# Antibody Fv variants against a thiamine-binding domain

The binder covers a face of β-strands and the adjoining loops on a thiamine-binding protein domain-containing protein from Actinomycetota. The strands present acidic side chains, threonines, a histidine and an arginine, while the loops add prolines and phenylalanines. All structures and outcomes here are computed predictions, and real binding may differ.

Target sequence: MADITIEFTIEPFTDGAPGAHVTRAIEAVEALGISVEIGPFGSTVRVDETRAGEVLSALTTAAYANGATHVTIDTEKSASA

Starting Fv: VH: QVQLQESGPGLVKPSETLSLTCTVSGFSVSNAQLHWVRQAPGKGLEWLGVIFAGGDIRYNTPFTSRLTISVDTSKNQFSLKLSSVTAADTAVYYCARSYAHFFKHWGQGTLVTVSS VL: EIVLTQSPDFQSVTPKEKVTITCRASQSVGSSLHWYQQKPDQSPKLLIKHATELESGIPSRFSGSGSGTDFTLTINSLEAEDAATYYCQQASESPATFGQGTKLEIK

Computed backbone of the complex, before any changes:
């Protein structure tokens, strides 16, 4: 039951296809069995509260290991409790 | 409380440069993706460009030769300059903060009229 | 760039009626389709994100549906305060684009 939305942006941005810092980060999150919704201003993940930390760890580790210079993360819990 | 507020001259002469500033409070410009969007009178919304938290900038293709977006982190502001304006650039200009796919917070908008 | 076409452009509506607005994308946007309300002299206000998710603080009479290319915003019991222009927006790819708008007026 996904109740945390994680919005993240990995820089630098490239024209056309995303670079390794982005693709490796997305792959690291997807290896956890979690879908990533990719957009031009960043990516969105919806995840259960108990898994949010491991998603943040996977995406930041993979991004910076592969040439990211900046990662922006915003998390929000659903209002339905 | 998150707020964005546009400021700048409401009247600009053709061929001159339109210059606007967005003052941000409730978050740091260095932690967010910030955009300019405009709306010509009676028309729909047009995305102009974005500056990302780390400083990367992307412009909508028709504006790449005329548009400059910049940030002043010490004032928590970001700015738009649009050169060589014509009457077609008359619009309400909004600054906005996005999440990955949508615009979460908007300024109140400021009308800029391009007229002799 | 992805073109979003809304229907109708304009609709005169009666309070308490169910109102449906559609948005069609020129290519699939997945679930990256978002809805905004704009009242005269105001900035856009986010209503629905990711096609179906109601934004916090938005009345439950608003709902969204669809995926891919065909999307719908529904107002289940229109109130007078809902008179406004409604826009769909995609950010499946750059540039982000908006529909042309649907203006709702109260009869």
């Amino acid at each position: 039951m996904a109740d945390i939305t994680i919005e993240f942006t990995i820089e630098p941005f490239t024209d056309g296809a995303p670079g390794a810092h982005v693709t490796r980060a997305i792959e690291a999150v997807e290896a956890l069995g979690i879908s990533v919704e990719i957009g031009p201003f960043g990516s969105t993940v919806r995840v259960d509260e108990t898994r949010a930390g491991e998603v943040l760890s996977a995406l930041t580790t993979a991004a910076y290991a592969n040439g990211a210079t900046h990662v922006t993360i915003d998390t929000e819990k659903s209002a339905s409790a | 409380q998150v707020q964005l507020q546009e400021s700048g001259p409401g009247l600009v002469k053709p061929s001159e440069t339109l210059s606007l500033t967005c003052t941000v409070s409730g978050f740091s410009v260095s932690n967010a993706q910030l955009h300019w969007v405009r709306q010509a009178p009676g028309k729909g919304l047009e995305w102009l460009g974005v500056i990302f938290a780390g400083g990367d900038i992307r412009y909508n293709t028709p504006f790449t030769s005329r548009l400059t977006i910049s940030v002043d982190t010490s004032k928590n502001q970001f700015s738009l300059k649009l050169s060589s304006v014509t009457a077609a650039d008359t619009a309400v200009y909004y600054c906005a903060r996005s999440y990955a796919h949508f615009f979460k917070h908007w300024g109140q908008g400021t009308l800029v009229t391009v007229s002799s | 760039e992805i073109v979003l076409t809304q229907s109708p452009d304009f609709q005169s509506v009666t309070p308490k009626e169910k109102v449906t607005i559609t948005c069609r994308a020129s290519q699939s946007v997945g679930s990256s389709l978002h809805w905004y309300q704009q009242k005269p002299d105001q900035s856009p206000k986010l209503l629905i994100k990711h096609a179906t998710e109601l934004e916090s603080g938005i009345p439950s009479r608003f709902s969204g549906s669809g995926s891919g290319t065909d999307f719908t915003l529904t107002i289940n019991s229109l109130e007078a305060e809902d008179a406004a222009t409604y826009y769909c927006q995609q950010a499946s790819e750059s540039p982000a684009t908006f529909g042309q708008g649907t203006k709702l007026e109260i009869k």

Binder residues are marked HC (heavy chain) or LC (light chain), and unmarked residues belong to the target. Numbering is sequential along each chain. Each trial modifies the parent, the best design so far.

## Trial 1: HC A53S/I57T

Both changes lie in CDR-H2, where HC A53 rests against H70 and HC I57 has no stable contact. The variant scores level with the parent, which stays. HC S53 hydrogen-bonds to E11, but HC G55 and HC D56 lose their backbone bonds to that glutamate, suggesting an even trade.

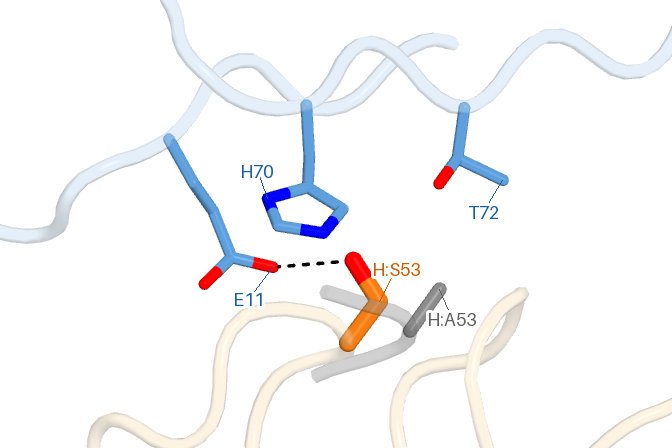
HC A53S near target E11, H70 and T72, with the old side chain gray, the new one orange and target residues blue. Each close-up shows one of several predicted models, with close polar atoms joined by dashes; the discussion ignores those that don't recur across predictions.

## Trial 2: HC G54L/R58L

In CDR-H2, HC G54 bonds to E11 through its backbone. HC R58 lies against F13, bonds to its backbone and forms a salt bridge with D15. The pair scores above the parent and replaces it.

HC L54 keeps the backbone bond and packs against E11, P12 and H70, while HC L58 still touches F13. The added nonpolar contact may outweigh the lost salt bridge, though neither leucine is tested alone.

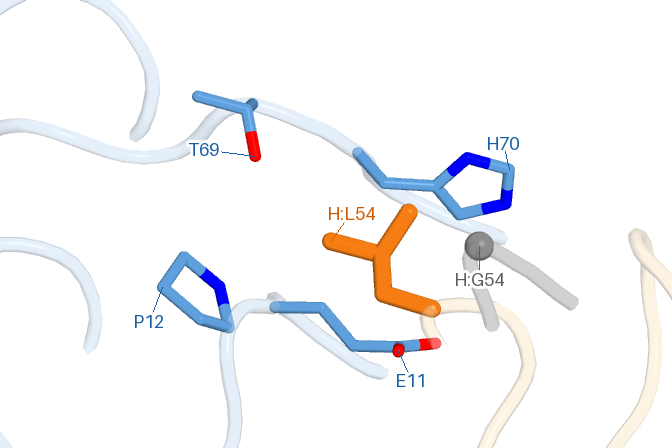
HC G54L beside target E11, P12 and H70.

## Trial 3: HC F102Y and LC S31T

HC F102 in CDR-H3 leans on E7, and LC S31 in CDR-L1 hydrogen-bonds to E37. The result is about even, so the parent is kept. LC T31 preserves the serine's bonds, as its hydroxyl allows. HC Y102 adds a bond to E7 without evident net benefit.

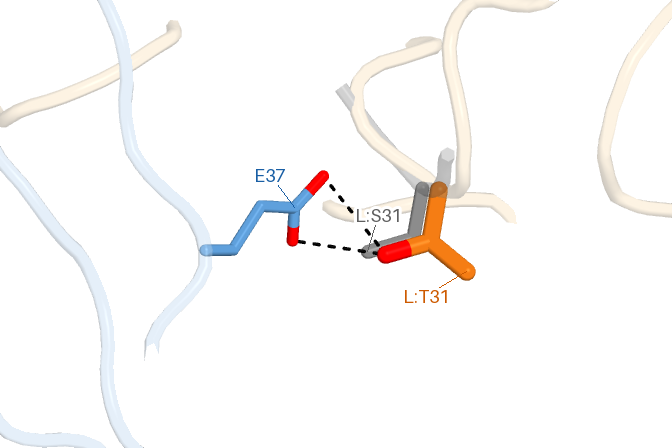
LC S31T next to target E37.

## Trial 4: HC L54G/F102Y

HC L54 covers E11, P12 and H70, and HC F102 touches E7. This variant scores below the parent. Glycine retains the backbone bond to E11 but has no side chain to pack, and HC Y102 now only grazes E7. Reduced contact at either site could explain the drop.

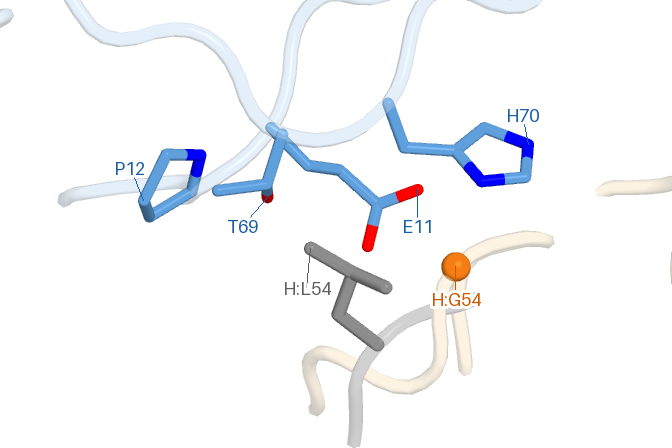
HC L54G with target E11, P12 and H70.

## Trial 5: HC F52Y/A53Q

The ring of HC F52 in CDR-H2 sits among T9, E11, F13 and F41. HC A53 touches H70 and bonds to E11 through its backbone. Together the changes score far below the parent.

HC Y52 bonds to the P40 backbone but keeps only F13 of its former partners. HC Q53 bonds to T9 and T72, while HC Q33 loses T9. The new polar contacts seem a poor substitute for the original ring packing.

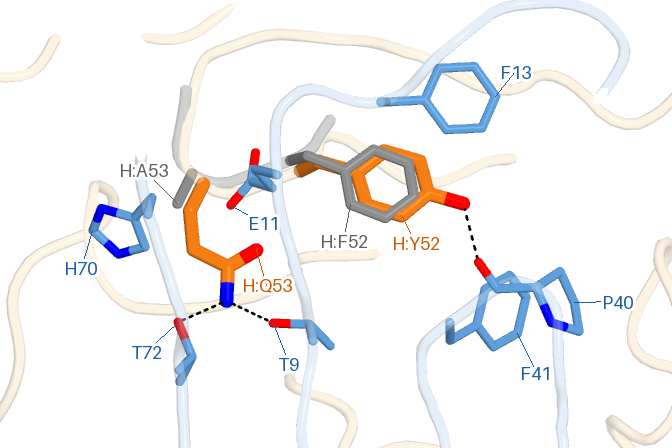
HC F52Y/A53Q among target T9, E11, F13, P40, F41 and T72.

## Trial 6: HC S30K/F52L

HC S30 in CDR-H1 brushes H70, and HC F52 spans T9, E11, F13 and F41. The variant scores well below the parent. HC K30 remains marginal, HC L52 reaches only F13, and HC Q33 loses its bond to T9. Leucine is hydrophobic but probably cannot fill the space of a flat ring, although the lysine may also contribute.

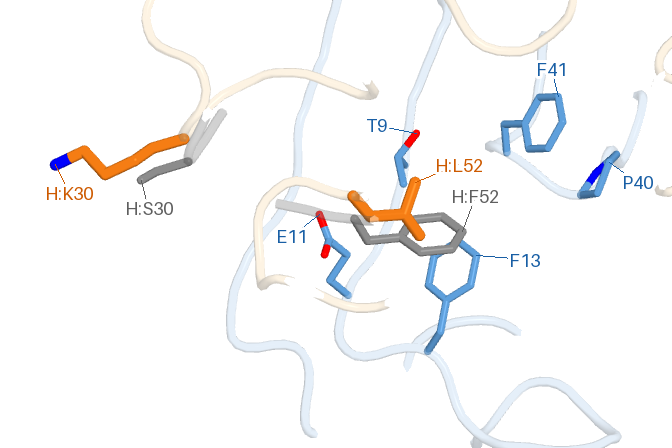
HC S30K/F52L, with target T9, E11, F13 and F41.

## Trial 7: HC A53Y and LC S92P

HC A53 sits by E11 and H70, while LC S92 in CDR-L3 skims I38, G39 and P40. This combination scores far below the parent. The complex cannot be modelled reliably, so contacts offer no explanation. Tyrosine might crowd its site, or proline might distort its loop.

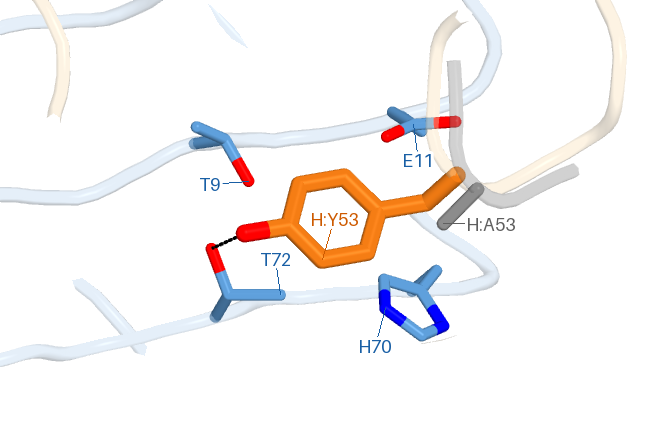
HC A53Y near target T9, E11, H70 and T72.

## Trial 8: HC F52L/A53V

HC F52 links the T9 and E11 strand to both target phenylalanines, and HC A53 contacts E11 and H70. The pair scores far below the parent. HC V53 packs against E11 and H70, but HC L52 holds only F13, and HC Q33 again loses its T9 bond. The resemblance to trial 6 suggests that the missing ring matters, without isolating it.

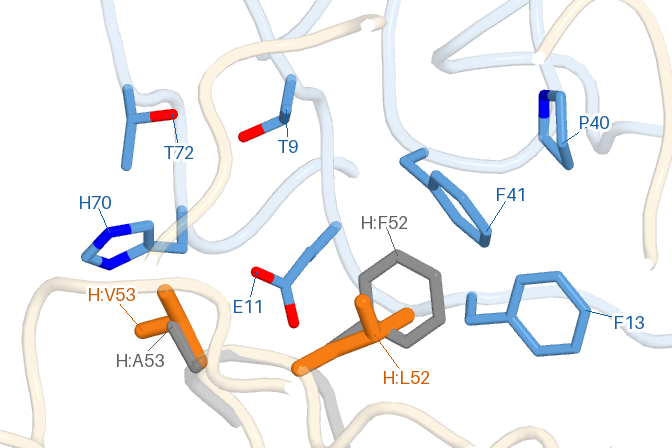
HC F52L/A53V among target T9, E11, F13, F41 and H70.

## Trial 9: HC I57T and LC T52D

HC I57 has no lasting contact, and LC T52 in CDR-L2 only just reaches R46. Scoring above the parent, this variant is carried forward. LC D52 forms a salt bridge with R46, while HC T57 merely brushes F13. Pairing an acid with this arginine is a plausible reason, though the changes are not separated.

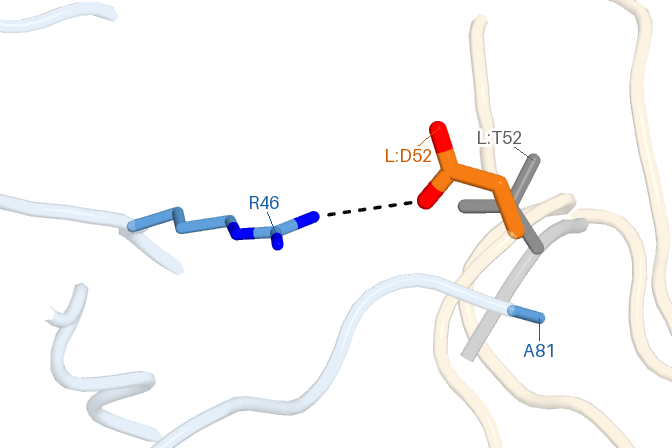
LC T52D with target R46 and A81.

## Trial 10: HC L54G/F102Y

In the new parent, HC L54 lies against E11 and H70, and HC F102 against E7. Here the pair scores far below the parent. Only a backbone bond remains at HC G54, HC Y102 hardly meets E7, and HC A100 stops packing against E7. As in trial 4, both loops appear to fit less closely.

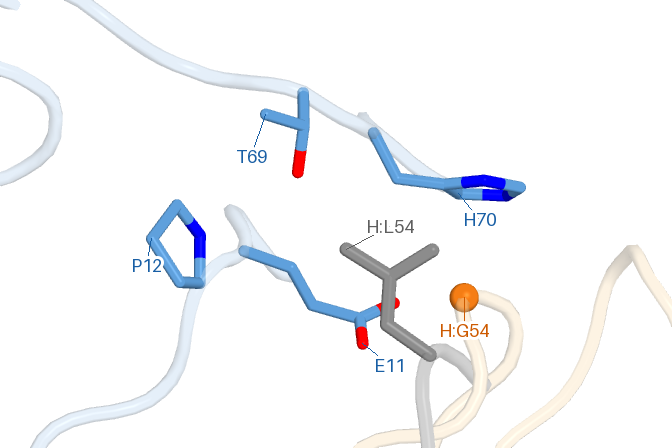
HC L54G beside target E11, P12, T69 and H70.

## Trial 11: HC F102Y and LC E53L

HC F102 contacts E7. LC E53 in CDR-L2 hydrogen-bonds to T5 and lies along R46, forming a salt bridge. The variant scores far above the parent and takes its place.

LC L53 packs against R46 and S78, and HC Y102 bonds to E7. HC Q33 gains a bond to E11, and HC D56 no longer sits close to that like charge. With LC D52 already pairing with R46, a nonpolar neighbor may suit the arginine better than another acid. The tyrosine brings no gain in its earlier pairings, which hints at the leucine or the combination.

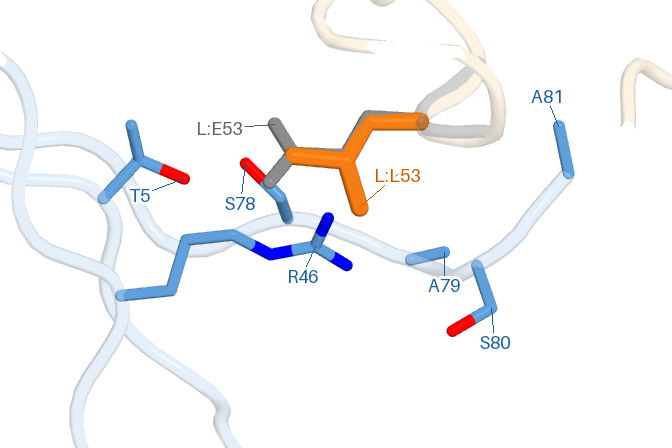
LC E53L among target T5, R46 and S78.

## Trial 12: HC S30L and LC A91M

The HC S30 backbone bonds to H70, and LC A91 in CDR-L3 touches F41. These changes score well below the parent. HC L30 loses the bond, while LC M91 still meets F41. HC Q33 shifts from E11 and T72 toward F41, and HC F52 loses T9, so the added bulk may displace the interface.

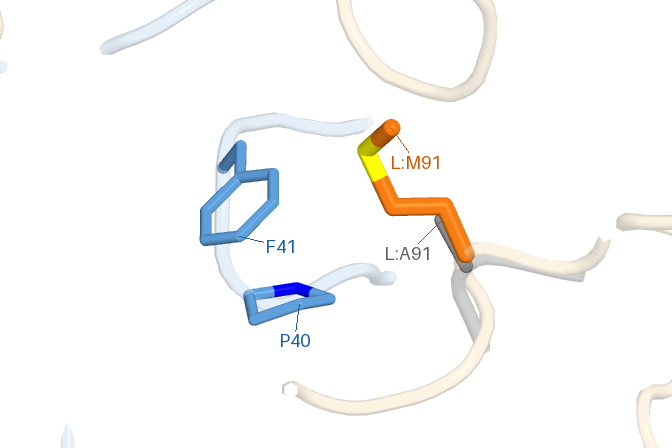
LC A91M beside target P40 and F41.

## Trial 13: HC A53D/L58Y

HC A53 offers a backbone bond to E11, and HC L58 rests on F13. The result scores far below the parent. HC D53 bonds to H70 but puts a negative charge beside E11, and HC Y58 scarcely reaches F13. Repulsion and lost packing may both contribute.

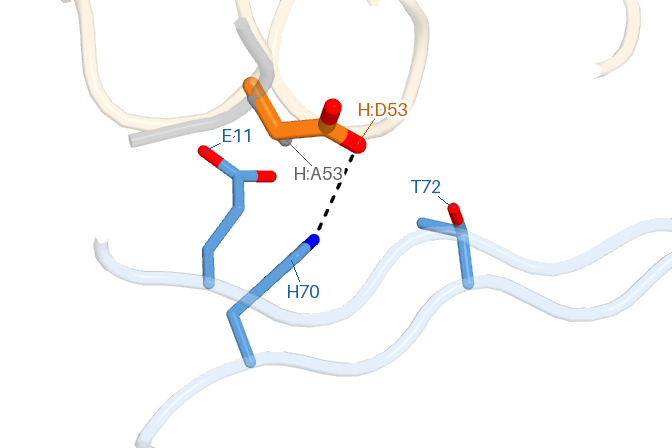
HC A53D near target E11, H70 and T72.

## Trial 14: LC S31N/S94L

LC S31 hydrogen-bonds to E37, and LC S94 in CDR-L3 touches P40. The variant scores far below the parent. LC L94 covers P40 and F41, but LC N31 lets go of E37, and HC Q33 loses its bonds to E11 and T72. The extra packing apparently fails to offset these losses.

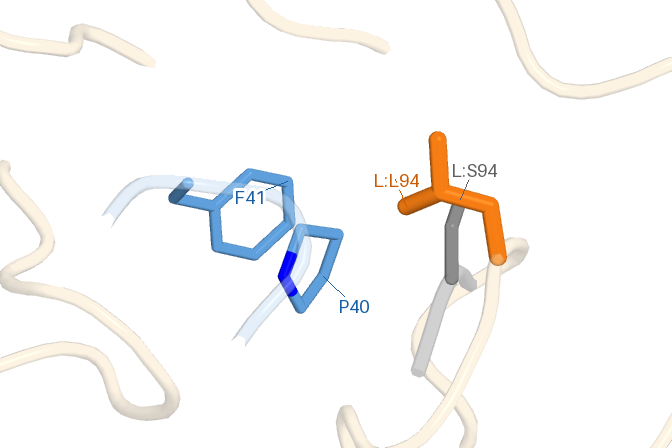
LC S94L with target P40 and F41.

## Trial 15: HC A100Y and LC E93W

HC A100 in CDR-H3 fits against E7, G42 and S43, while LC E93 in CDR-L3 grazes P40. The pair scores well below the parent. LC W93 stays peripheral. HC Y100 extends to F8, T9 and D74 and bonds to T72, while HC Q33 loses T9 and E11. The large ring may gain its contacts by displacing that glutamine.

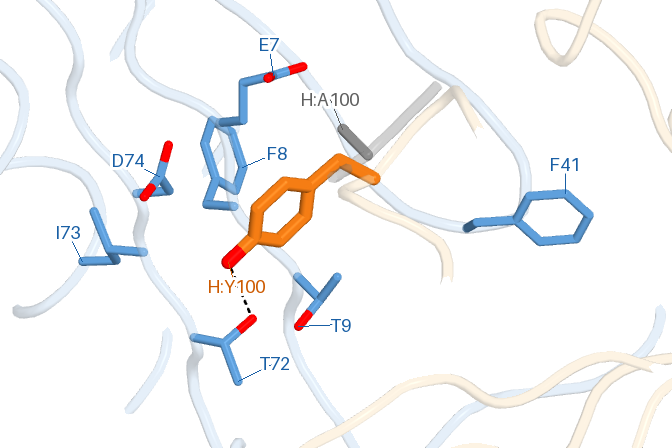
HC A100Y among target E7, F8, T9, T72 and D74.

## What the predictions favor

The best design comes from trial 11 and scores far above the start, with a confidently predicted interface. It carries HC G54L/I57T/R58L/F102Y and LC T52D/E53L.

Final Fv: VH: QVQLQESGPGLVKPSETLSLTCTVSGFSVSNAQLHWVRQAPGKGLEWLGVIFALGDTLYNTPFTSRLTISVDTSKNQFSLKLSSVTAADTAVYYCARSYAHYFKHWGQGTLVTVSS VL: EIVLTQSPDFQSVTPKEKVTITCRASQSVGSSLHWYQQKPDQSPKLLIKHADLLESGIPSRFSGSGSGTDFTLTINSLEAEDAATYYCQQASESPATFGQGTKLEIK

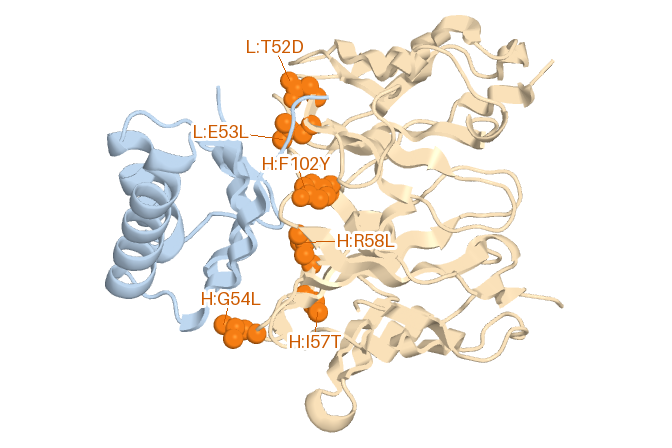
The final complex, with the target pale blue, the binder pale orange and side chains that differ from the start as orange spheres.

Because the changes come in pairs, preferences at single positions are inferences. Around the target's loops, the predictions favor nonpolar packing: phenylalanine at HC 52 against F13 and F41, leucine at HC 54 over P12 and nearby H70, and leucine at HC 58 on F13.

Along the strands, they favor hydrogen-bonding partners: HC Q33 for T9, E11 and T72, and serine or threonine at LC 31 for E37. Either phenylalanine or tyrosine at HC 102 can meet E7. R46 suits an acid at LC 52 with leucine beside it, while HC K104 and LC K49 pair with E76.

The predictions disfavor variants that replace HC F52, return HC 54 to glycine, put an acid at HC 53 beside E11, or introduce bulky side chains at HC 53, HC 100 or LC 91, even where new contacts form.